Side-chain swaps in an antibody Fv modelled against a LysR family transcriptional regulator

Target, a LysR family transcriptional regulator from Bacillota (possibly a single domain): MKELPSIEELKNFIIYERVQNFTLAANQANITQSAFSFQMKKLEETLGVKLILRSNRGSCLTPEGKIFYKKYVEYCQN

Starting Fv, heavy and light variable domains: VH: QVQLTESGPGLVAPSQSLSITCTVSGFSLTSNSVHWVRQPPGKGLEWLVVINLLDIIVYNSALKSRLSISKDNSKSQVFLKMNSLQTDDTAMYYCARGFLMDYWGQGTTLTVSS VL: DIELTQSPATLSVTPGDSVSLSCRASQSILDFLHWYQQKSHESPRLLIKYASTLQSGIPSRFSGSGSGTDFTLSINSVETEDFGMYFCQQRVTSVSTFGGGTKLEIK

Structure prediction before any mutation:
């Protein structure tokens, strides 16, 4: 059984959404880039969909990541 | 404990539509995603679609125009529909749980034939 | 779409042999690659997640390595229960794909 998203994972996803950059987001979250990446993998496992498209050239939100932000994060945060 | 069971019509004529159901137990569709994957006889696996706990859906882009997925959380059922069936849609159809697809059903065979 | 090419298509071995199965991606998928086993007349079973992490309950003779475009599934000392199909899967994008599979068969 999968766990629900942790508050820390959601906070870090919000940081990522704002800056669109793993290094900057990890710095703002005050954790390593690998710890940040691990938390995003955990969040994606919980949700069952990819939120962030990653490549050698950088990263961006997937369409599913944008929908998740609007449906869940904006609703609950605001 | 965790169990997924697929059910469908078995045999369908070309140009008609497929409707298959995945019935789950041992977990809730309000906290888990479900995938559909198919396997033509003697061939490999083809991922079709996922629906997650928040009803976010991602389709295989090559099949998107023919697929639709929905679910009924209270019945623990996920429904796959595929339109405009052709003979090359003949396959074993599986449902699987979670992002990592760690539990699979036994599959249901669809044959598309005149 | 990201293509995954598995090789060899078929690998014939004797129990006790050690083997390596290859999966190559058409572009970097970082470590977002998973391995599944499918024995005859069975559903697939998750073996390895994120290229190298062994799934709970999978024997330690299985291991995975690689990142980027080149990935390897290794089986140290093949047992008779290991014969069957092996598939890699990528989840770096929203649309997932599987490789064509490698058949591990008895020599």
């Amino acid at each position: 059984m999968k766990e629900l998203p942790s508050i820390e994972e959601l906070k870090n996803f919000i940081i990522y959404e704002r800056v669109q950059n793993f290094t900057l987001a990890a710095n703002q979250a005050n954790i390593t880039q690998s710890a940040f990446s691990f938390q995003m993998k955990k969040l994606e496992e919980t949700l069952g969909v990819k939120l962030i498209l990653r490549s050698n050239r950088g990263s961006c939100l997937t369409p599913e990541g944008k929908i998740f932000y609007k449906k869940y994060v904006e609703y609950c945060q605001n | 404990q965790v169990q997924l069971t697929e059910s469908g019509p078995g045999l369908v004529a070309p140009s008609q539509s497929l409707s298959i159901t995945c019935t789950v137990s041992g977990f809730s569709l309000t906290s888990n995603s479900v995938h559909w994957v198919r396997q033509p006889p003697g061939k490999g696996l083809e991922w079709l679609v996922v629906i997650n706990l928040l009803d976010i859906i991602v389709y295989n882009s090559a099949l998107k125009s023919r697929l639709s997925i929905s679910k009924d959380n209270s019945k623990s059922q996920v429904f796959l529909k595929m339109n405009s069936l052709q003979t090359d849609d003949t396959a074993m159809y599986y449902c699987a749980r979670g992002f990592l697809m760690d539990y699979w059903g036994q599959g249901t065979t669809l044959t598309v034939s005149s | 779409d990201i293509e995954l090419t598995q090789s060899p298509a078929t690998l014939s071995v004797t129990p006790g042999d050690s083997v390596s199965l290859s999966c190559r991606a058409s572009q970097s998928i970082l470590d977002f690659l998973h391995w599944y086993q499918q024995k005859s007349h069975e559903s697939p079973r998750l073996l390895i997640k994120y290229a190298s992490t062994l799934q709970s309950g999978i024997p330690s003779r299985f291991s995975g390595s690689g990142s980027g475009t080149d990935f390897t599934l290794s089986i140290n000392s093949v047992e008779t229960e290991d014969f069957g199909m092996y598939f890699c899967q990528q989840r770096v994008t929203s649309v997932s794909t599987f490789g064509g599979g490698t058949k591990l068969e008895i020599k």

The site comprised a helical stretch of the target from K41 to L47, a loop at G48, V49 and K50, a strand from L53 to S55, and a helical surface bearing E64, I67, F68 and Y72, with K2 and L4 at the margin. Numbering is sequential along each chain rather than by an antibody scheme. Fv residues are marked heavy or light, and unmarked residues belong to the target. All structures and outcomes were computed, and none was confirmed by experiment. Each trial was made on the baseline, the best design up to that point, and compared with it.

Trial 1, heavy I56P + heavy F99W + light D31H, ranked far worse. The variant could not be placed reliably on the target. In the baseline, heavy I56 in CDR-H2 lay against E64, I67 and F68, heavy F99 in CDR-H3 covered E44, E45 and G48 to K50, and light D31 in CDR-L1 formed a salt bridge with K41. Proline constrains the backbone, tryptophan needs more room and histidine lacks the negative charge, so any of the swaps could have been responsible.

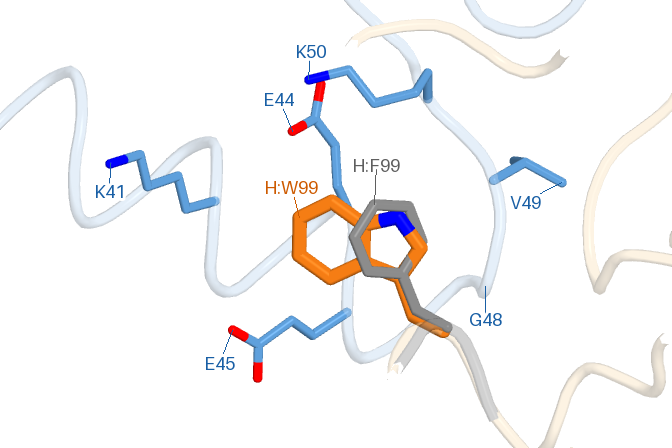
Heavy F99W, overlaid on the baseline pose near E44, E45 and G48 to K50, with the old side chain gray, the new one orange and target residues blue. These views use one predicted model apiece and draw its polar contacts as dashes; a bond that most other predictions lack is treated as absent in the text.

In trial 2, heavy N32E + light R91L + light S94Y sharply reduced predicted binding. Heavy N32 in CDR-H1 had only grazed K2, and light R91 in CDR-L3 had only grazed G48 and K50, whereas light S94 in the same loop hydrogen bonded to E64. Tyrosine would hold its hydroxyl much farther out than serine and might miss that carboxylate, but no dependable pose emerged to test the idea.

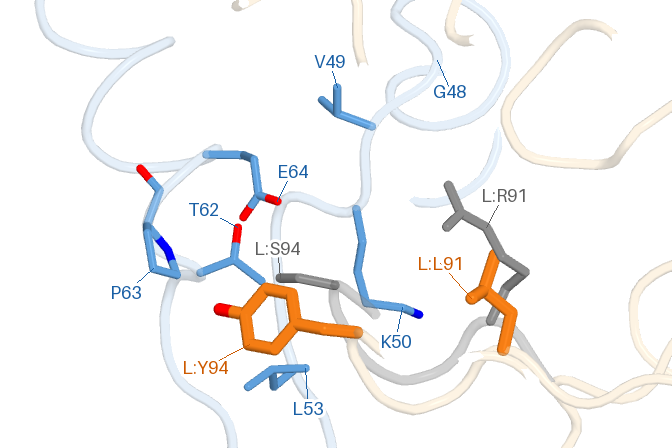
Light S94Y and light R91L with G48, K50 and E64.

Trial 3 combined heavy S33M + heavy N52L + light S94N and was expected to be a much weaker binder. Its position on the target was uncertain. Heavy S33 in CDR-H1 had rested on G48, and heavy N52 in CDR-H2 had hydrogen bonded to the L47 backbone. Methionine added bulk at the first position, leucine removed the polar amide at the second, and light N94 altered the partner of E64. These effects could not be separated.

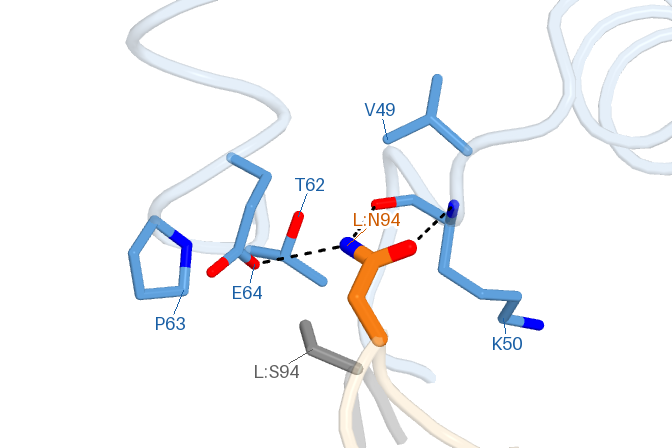
Light S94N near T62, P63 and E64.

Heavy N32Y, in trial 4, left predicted binding essentially unchanged. Where asparagine had hardly reached K2, tyrosine packed against it and hydrogen bonded to its backbone. Contacts with a chain terminus, which is often mobile, may be worth little. The swap was not kept.

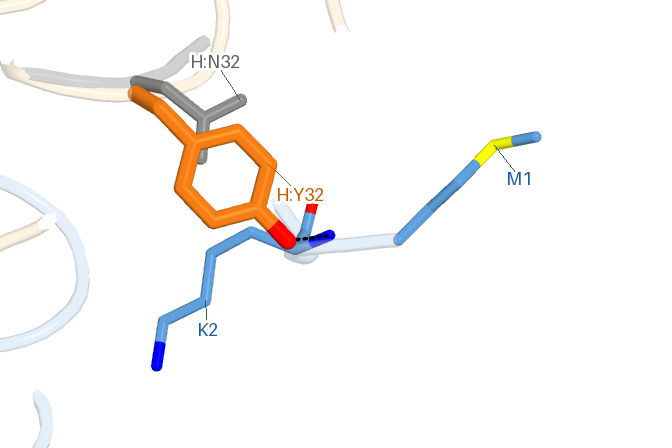
Heavy N32Y beside M1 and K2.

Trial 5, heavy I56F, was predicted to destabilize the complex. Phenylalanine touched E64, I67 and F68 just as isoleucine had, so the contacts did not explain the loss. A flat ring may fit this helical surface less well than a branched aliphatic side chain.

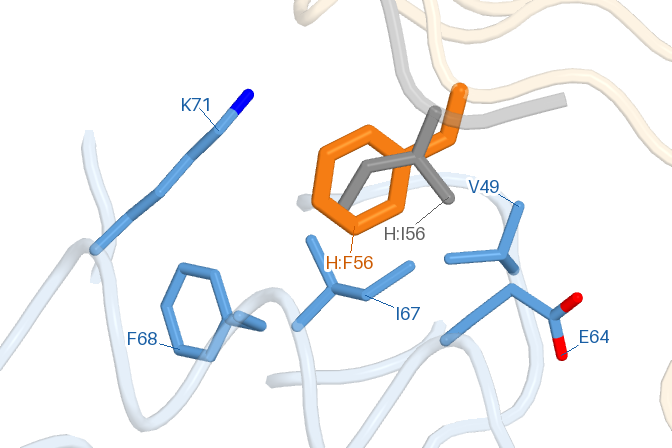
Heavy I56F against E64, I67 and F68.

With light Y50V in trial 6, predicted binding fell steeply. No reliable pose remained. The CDR-L2 tyrosine had packed against K41 and E45 and hydrogen bonded to E45. Valine has neither the reach nor the hydroxyl for this, and the effect of this lone swap suggested that light Y50 anchored the Fv to the helix.

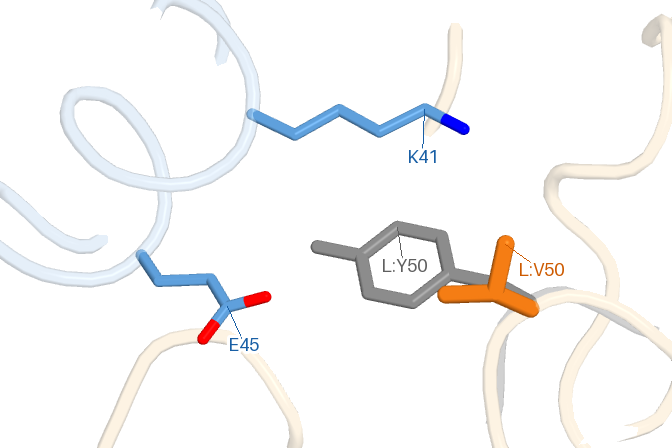
Light Y50V, overlaid on the baseline pose, with K41 and E45.

Heavy S33I ranked far worse in trial 7. Isoleucine still sat on G48, as serine had. Because glycine has no side chain, a partner can approach its backbone closely, and a bulky branched residue here probably crowded the loop or held the surrounding surfaces apart.

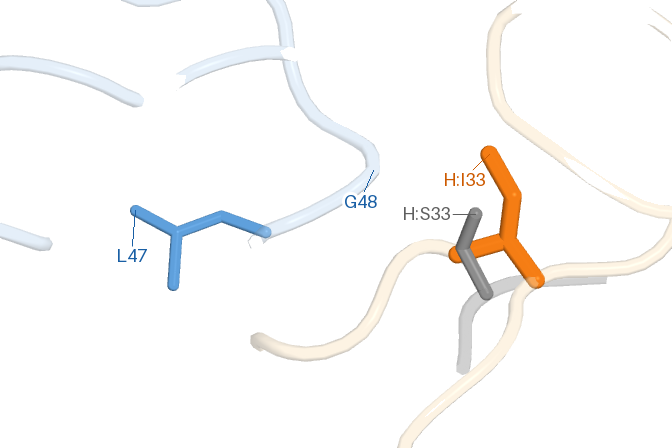
Heavy S33I next to L47 and G48.

Trial 8, heavy S31H, ranked about level with the baseline. This CDR-H1 serine had brushed K2 and T46, and the longer histidine reached L4 instead. Extra packing near the target's N-terminus again brought no evident benefit, and the starting design remained the baseline.

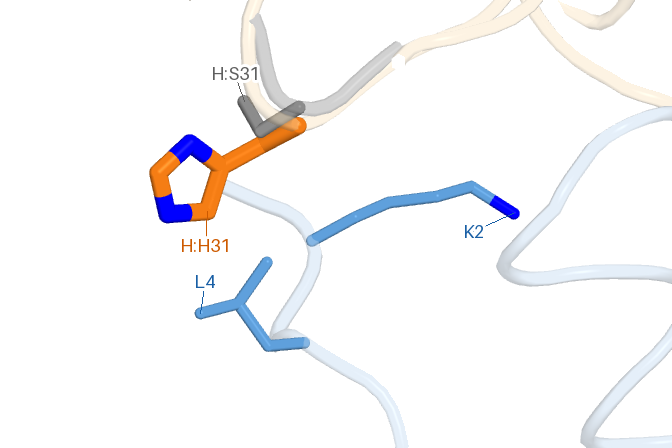
Heavy S31H near K2 and L4.

In trial 9, heavy R97K + light Y50N + light S94Y gave a much weaker predicted binder. The complex could not be modelled with confidence. Heavy R97 in CDR-H3 had made only marginal contact with M1, and lysine preserved its charge. The other swaps replaced the side chains that hydrogen bonded to E45 and E64. Given trial 6, losing the light Y50 ring may have been enough by itself.

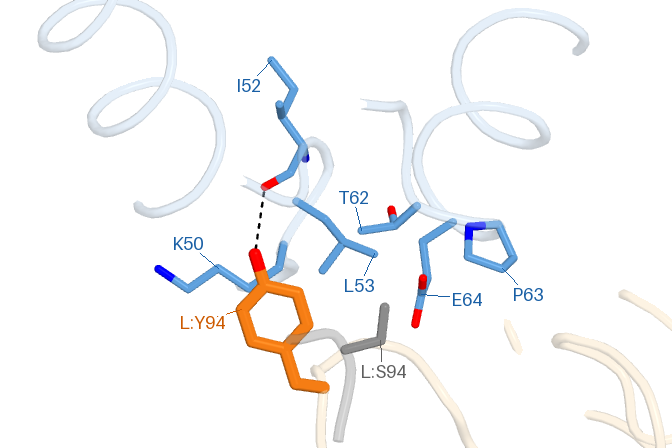
Light S94Y near T62, P63 and E64.

Trial 10, heavy I56Y + heavy F99W + light T93Q, was predicted to destabilize the complex severely. It too lacked a trustworthy pose. Light T93 in CDR-L3 had only skimmed K50 and L53, while both heavy-chain swaps enlarged well-packed residues. An aromatic ring at heavy 56 had already fared poorly, and heavy F99W recurred from trial 1, but tryptophan was not tested alone.

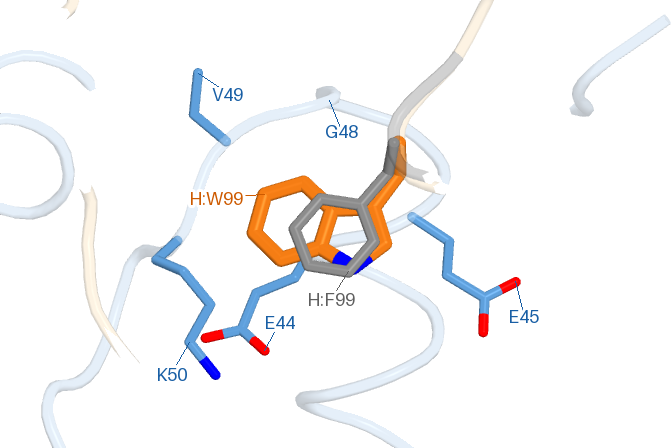
Heavy F99W, overlaid on the baseline pose, with E44, E45 and G48 to K50.

Light V92H, in trial 11, improved predicted binding. The CDR-L3 valine had been in faint contact with K50 and I52 to R54. Histidine hydrogen bonded to the R54 backbone, and its own backbone bonded to K50. An exposed strand offers backbone groups that a polar side chain can satisfy and valine's cannot, which plausibly accounted for the gain. This variant became the baseline.

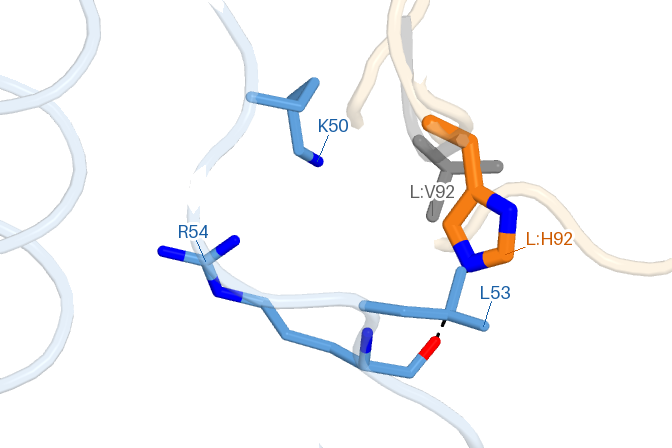
Light V92H with K50, L53 and R54.

Trial 12, heavy L54E + light F32L + light Y50V, ranked far below the new baseline. No convincing pose was found. Heavy L54 in CDR-H2 had packed against F68 and Y72, an aromatic patch ill suited to a carboxylate, and light F32 in CDR-L1 had laid its ring against K41 and R54. Light Y50V had been very damaging alone, so the cost of the other swaps was unknown.

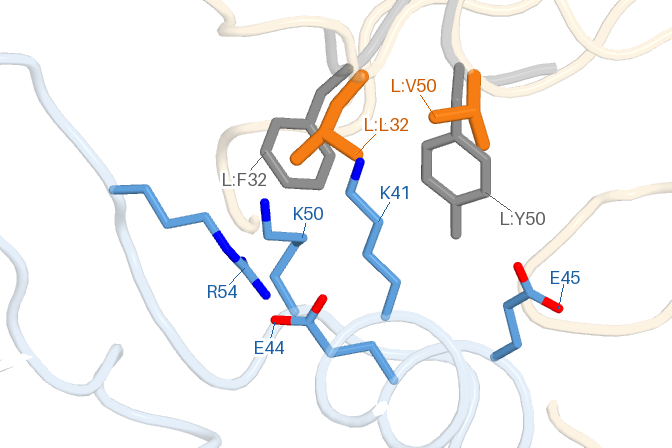
Light F32L and light Y50V, overlaid on the baseline pose, with K41, E45 and R54.

Heavy S31D + heavy L53A + heavy I56V greatly reduced predicted binding in trial 13. Heavy D31 reached K2, but shortening heavy L53 in CDR-H2 removed its packing on L47, and heavy V56 kept E64 while losing I67 and F68. The loss of nonpolar contact probably outweighed anything gained at the terminus.

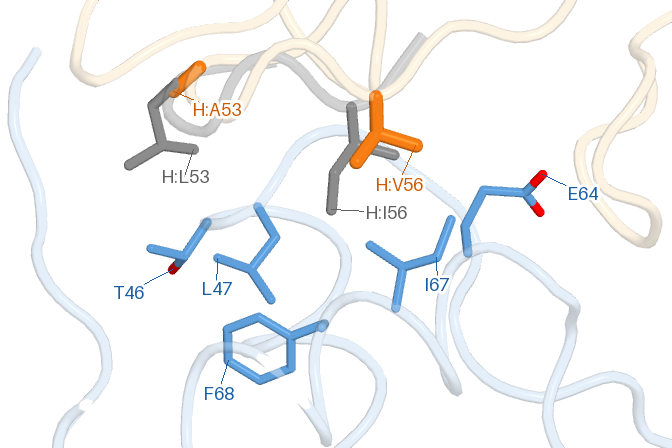
Heavy I56V and heavy L53A with L47, E64, I67 and F68.

Trial 14, heavy N32D, made no appreciable difference to the ranking. Asparagine had no persistent target contact in this baseline, whereas aspartate packed against K2 and formed a salt bridge with it. An exposed ion pair may barely repay the cost of displacing water. Like tyrosine at this position, aspartate was not carried forward.

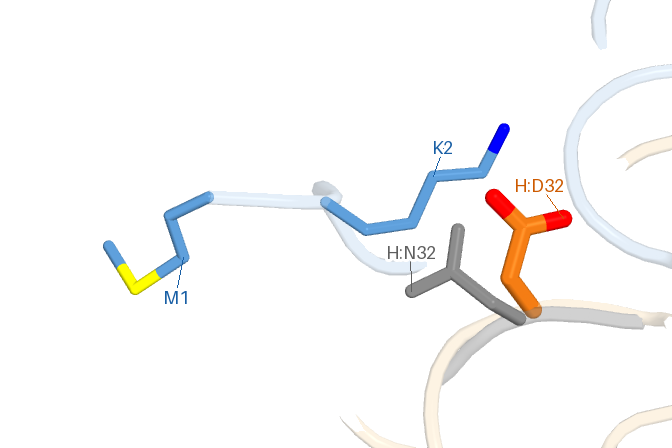
Heavy N32D beside M1 and K2.

In trial 15, heavy S33V + light Y50F + light H92N was expected to be a weaker binder. Heavy V33 stayed on G48. Light F50 still packed against E45 but lost the hydrogen bond and the K41 contact. Light N92 kept the bond to the R54 backbone but not that to K50. Elsewhere, light R91 gained a bond to the G48 backbone, and heavy F99 lost E44 and V49. The missing hydroxyl and branching at heavy 33 were both plausible causes.

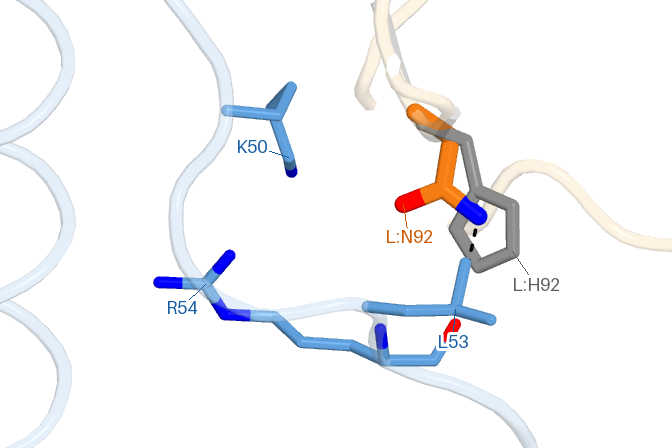
Light H92N with K50, L53 and R54.

Trial 16, heavy S31R + heavy S33A + heavy L100F, was predicted to stabilize the complex. Heavy R31 reached L4, and heavy A33 kept the G48 contact. In CDR-H3, heavy F100 packed against E45, which leucine had only grazed in this baseline. Light R91 gained a hydrogen bond to the G48 backbone, while heavy F99 lost V49 and light H92 lost its bond to K50. A small residue over the glycine and a broader one on the helix may have improved the fit, though no swap was isolated. All three entered the baseline.

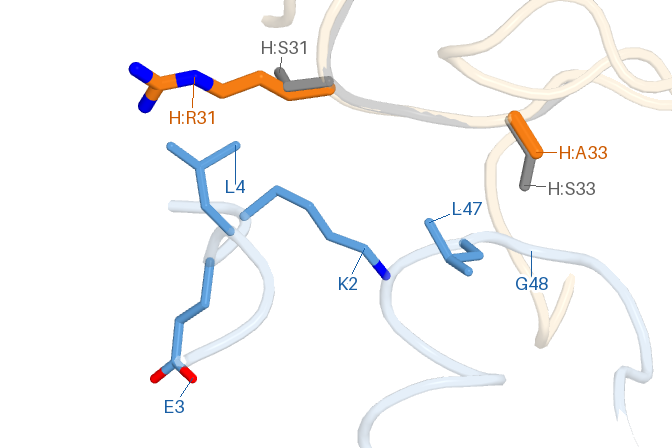
Heavy S31R and heavy S33A with L4, L47 and G48.

Heavy I56Q + heavy F100W + light T93Q ranked far worse in trial 17. Heavy Q56 stayed on E64 and hydrogen bonded to its backbone, but gave up I67 and F68. Heavy W100 still packed against E45, and light Q93 remained marginal. Heavy N52 and heavy F99 picked up V49, and light H92 regained K50. As in trial 13, the decline accompanied lost hydrophobic packing at heavy 56, for which the added contacts apparently did not compensate.

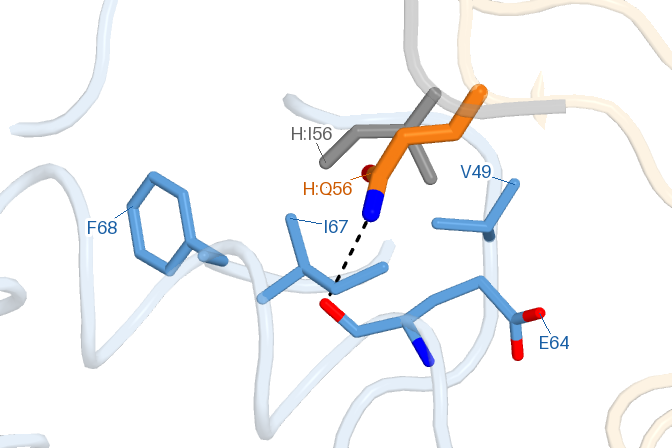
Heavy I56Q near E64, I67 and F68.

For trial 18, light L30D + light F32Y + light H92F, predicted binding was reduced. Light L30 in CDR-L1 had packed against R54, which aspartate scarcely reached despite its complementary charge. Light Y32 kept K41 and K50 and gained a hydrogen bond to E44, but lost R54. Light F92 packed against L53 and R54 and bonded to K50 through its backbone, yet lacked histidine's bond to the R54 backbone. Each swap thus gave up an interaction with R54, a possible shared cause.

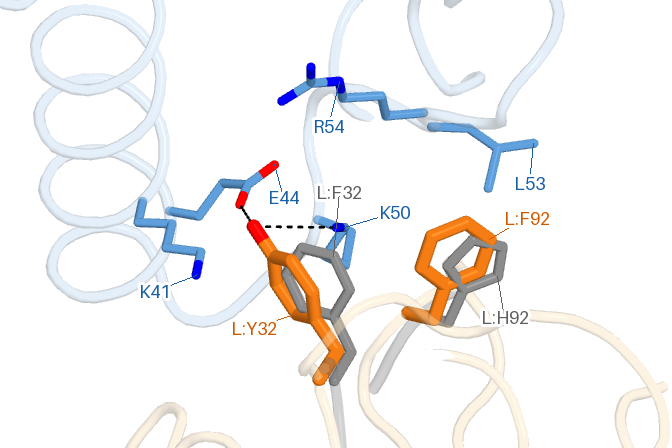
Light F32Y and light H92F with K41, E44, K50, L53 and R54.

The best design overall came from trial 16 and carried heavy S31R + heavy S33A + heavy L100F + light V92H. It ranked far better than the starting Fv, and its interface was predicted with confidence.

Final sequence: VH: QVQLTESGPGLVAPSQSLSITCTVSGFSLTRNAVHWVRQPPGKGLEWLVVINLLDIIVYNSALKSRLSISKDNSKSQVFLKMNSLQTDDTAMYYCARGFFMDYWGQGTTLTVSS VL: DIELTQSPATLSVTPGDSVSLSCRASQSILDFLHWYQQKSHESPRLLIKYASTLQSGIPSRFSGSGSGTDFTLSINSVETEDFGMYFCQQRHTSVSTFGGGTKLEIK

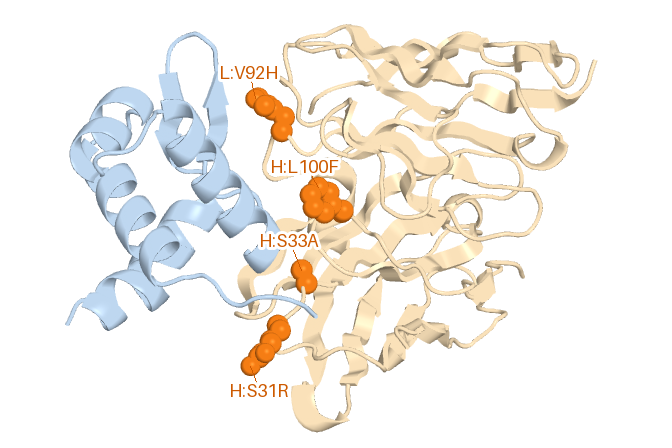
The final complex, with the target pale blue, the Fv pale orange and side chains that differ from the start shown as orange spheres.

The predictions favored tyrosine at light 50, with its ring against K41 and E45 and its hydroxyl on E45, a small residue at heavy 33 over G48, and isoleucine at heavy 56 across E64, I67 and F68. They also favored histidine at light 92, hydrogen bonded to the R54 backbone. Single swaps supported each of these preferences. Evidence was weaker for phenylalanine at heavy 99 and 100 around E45, leucine at heavy 53 and 54 on L47, F68 and Y72, and light L30 and light F32 against R54, since these were changed only in combination. The same held for the polar contacts of heavy N52 with the L47 backbone, light D31 with K41 and light S94 with E64.

The models argued against bulk over G48, removal of the light Y50 ring, and an aromatic residue at heavy 56, and more tentatively against a shorter or polar residue there. Contacts with K2 and L4 from heavy 31 and 32 brought no predicted gain when added alone.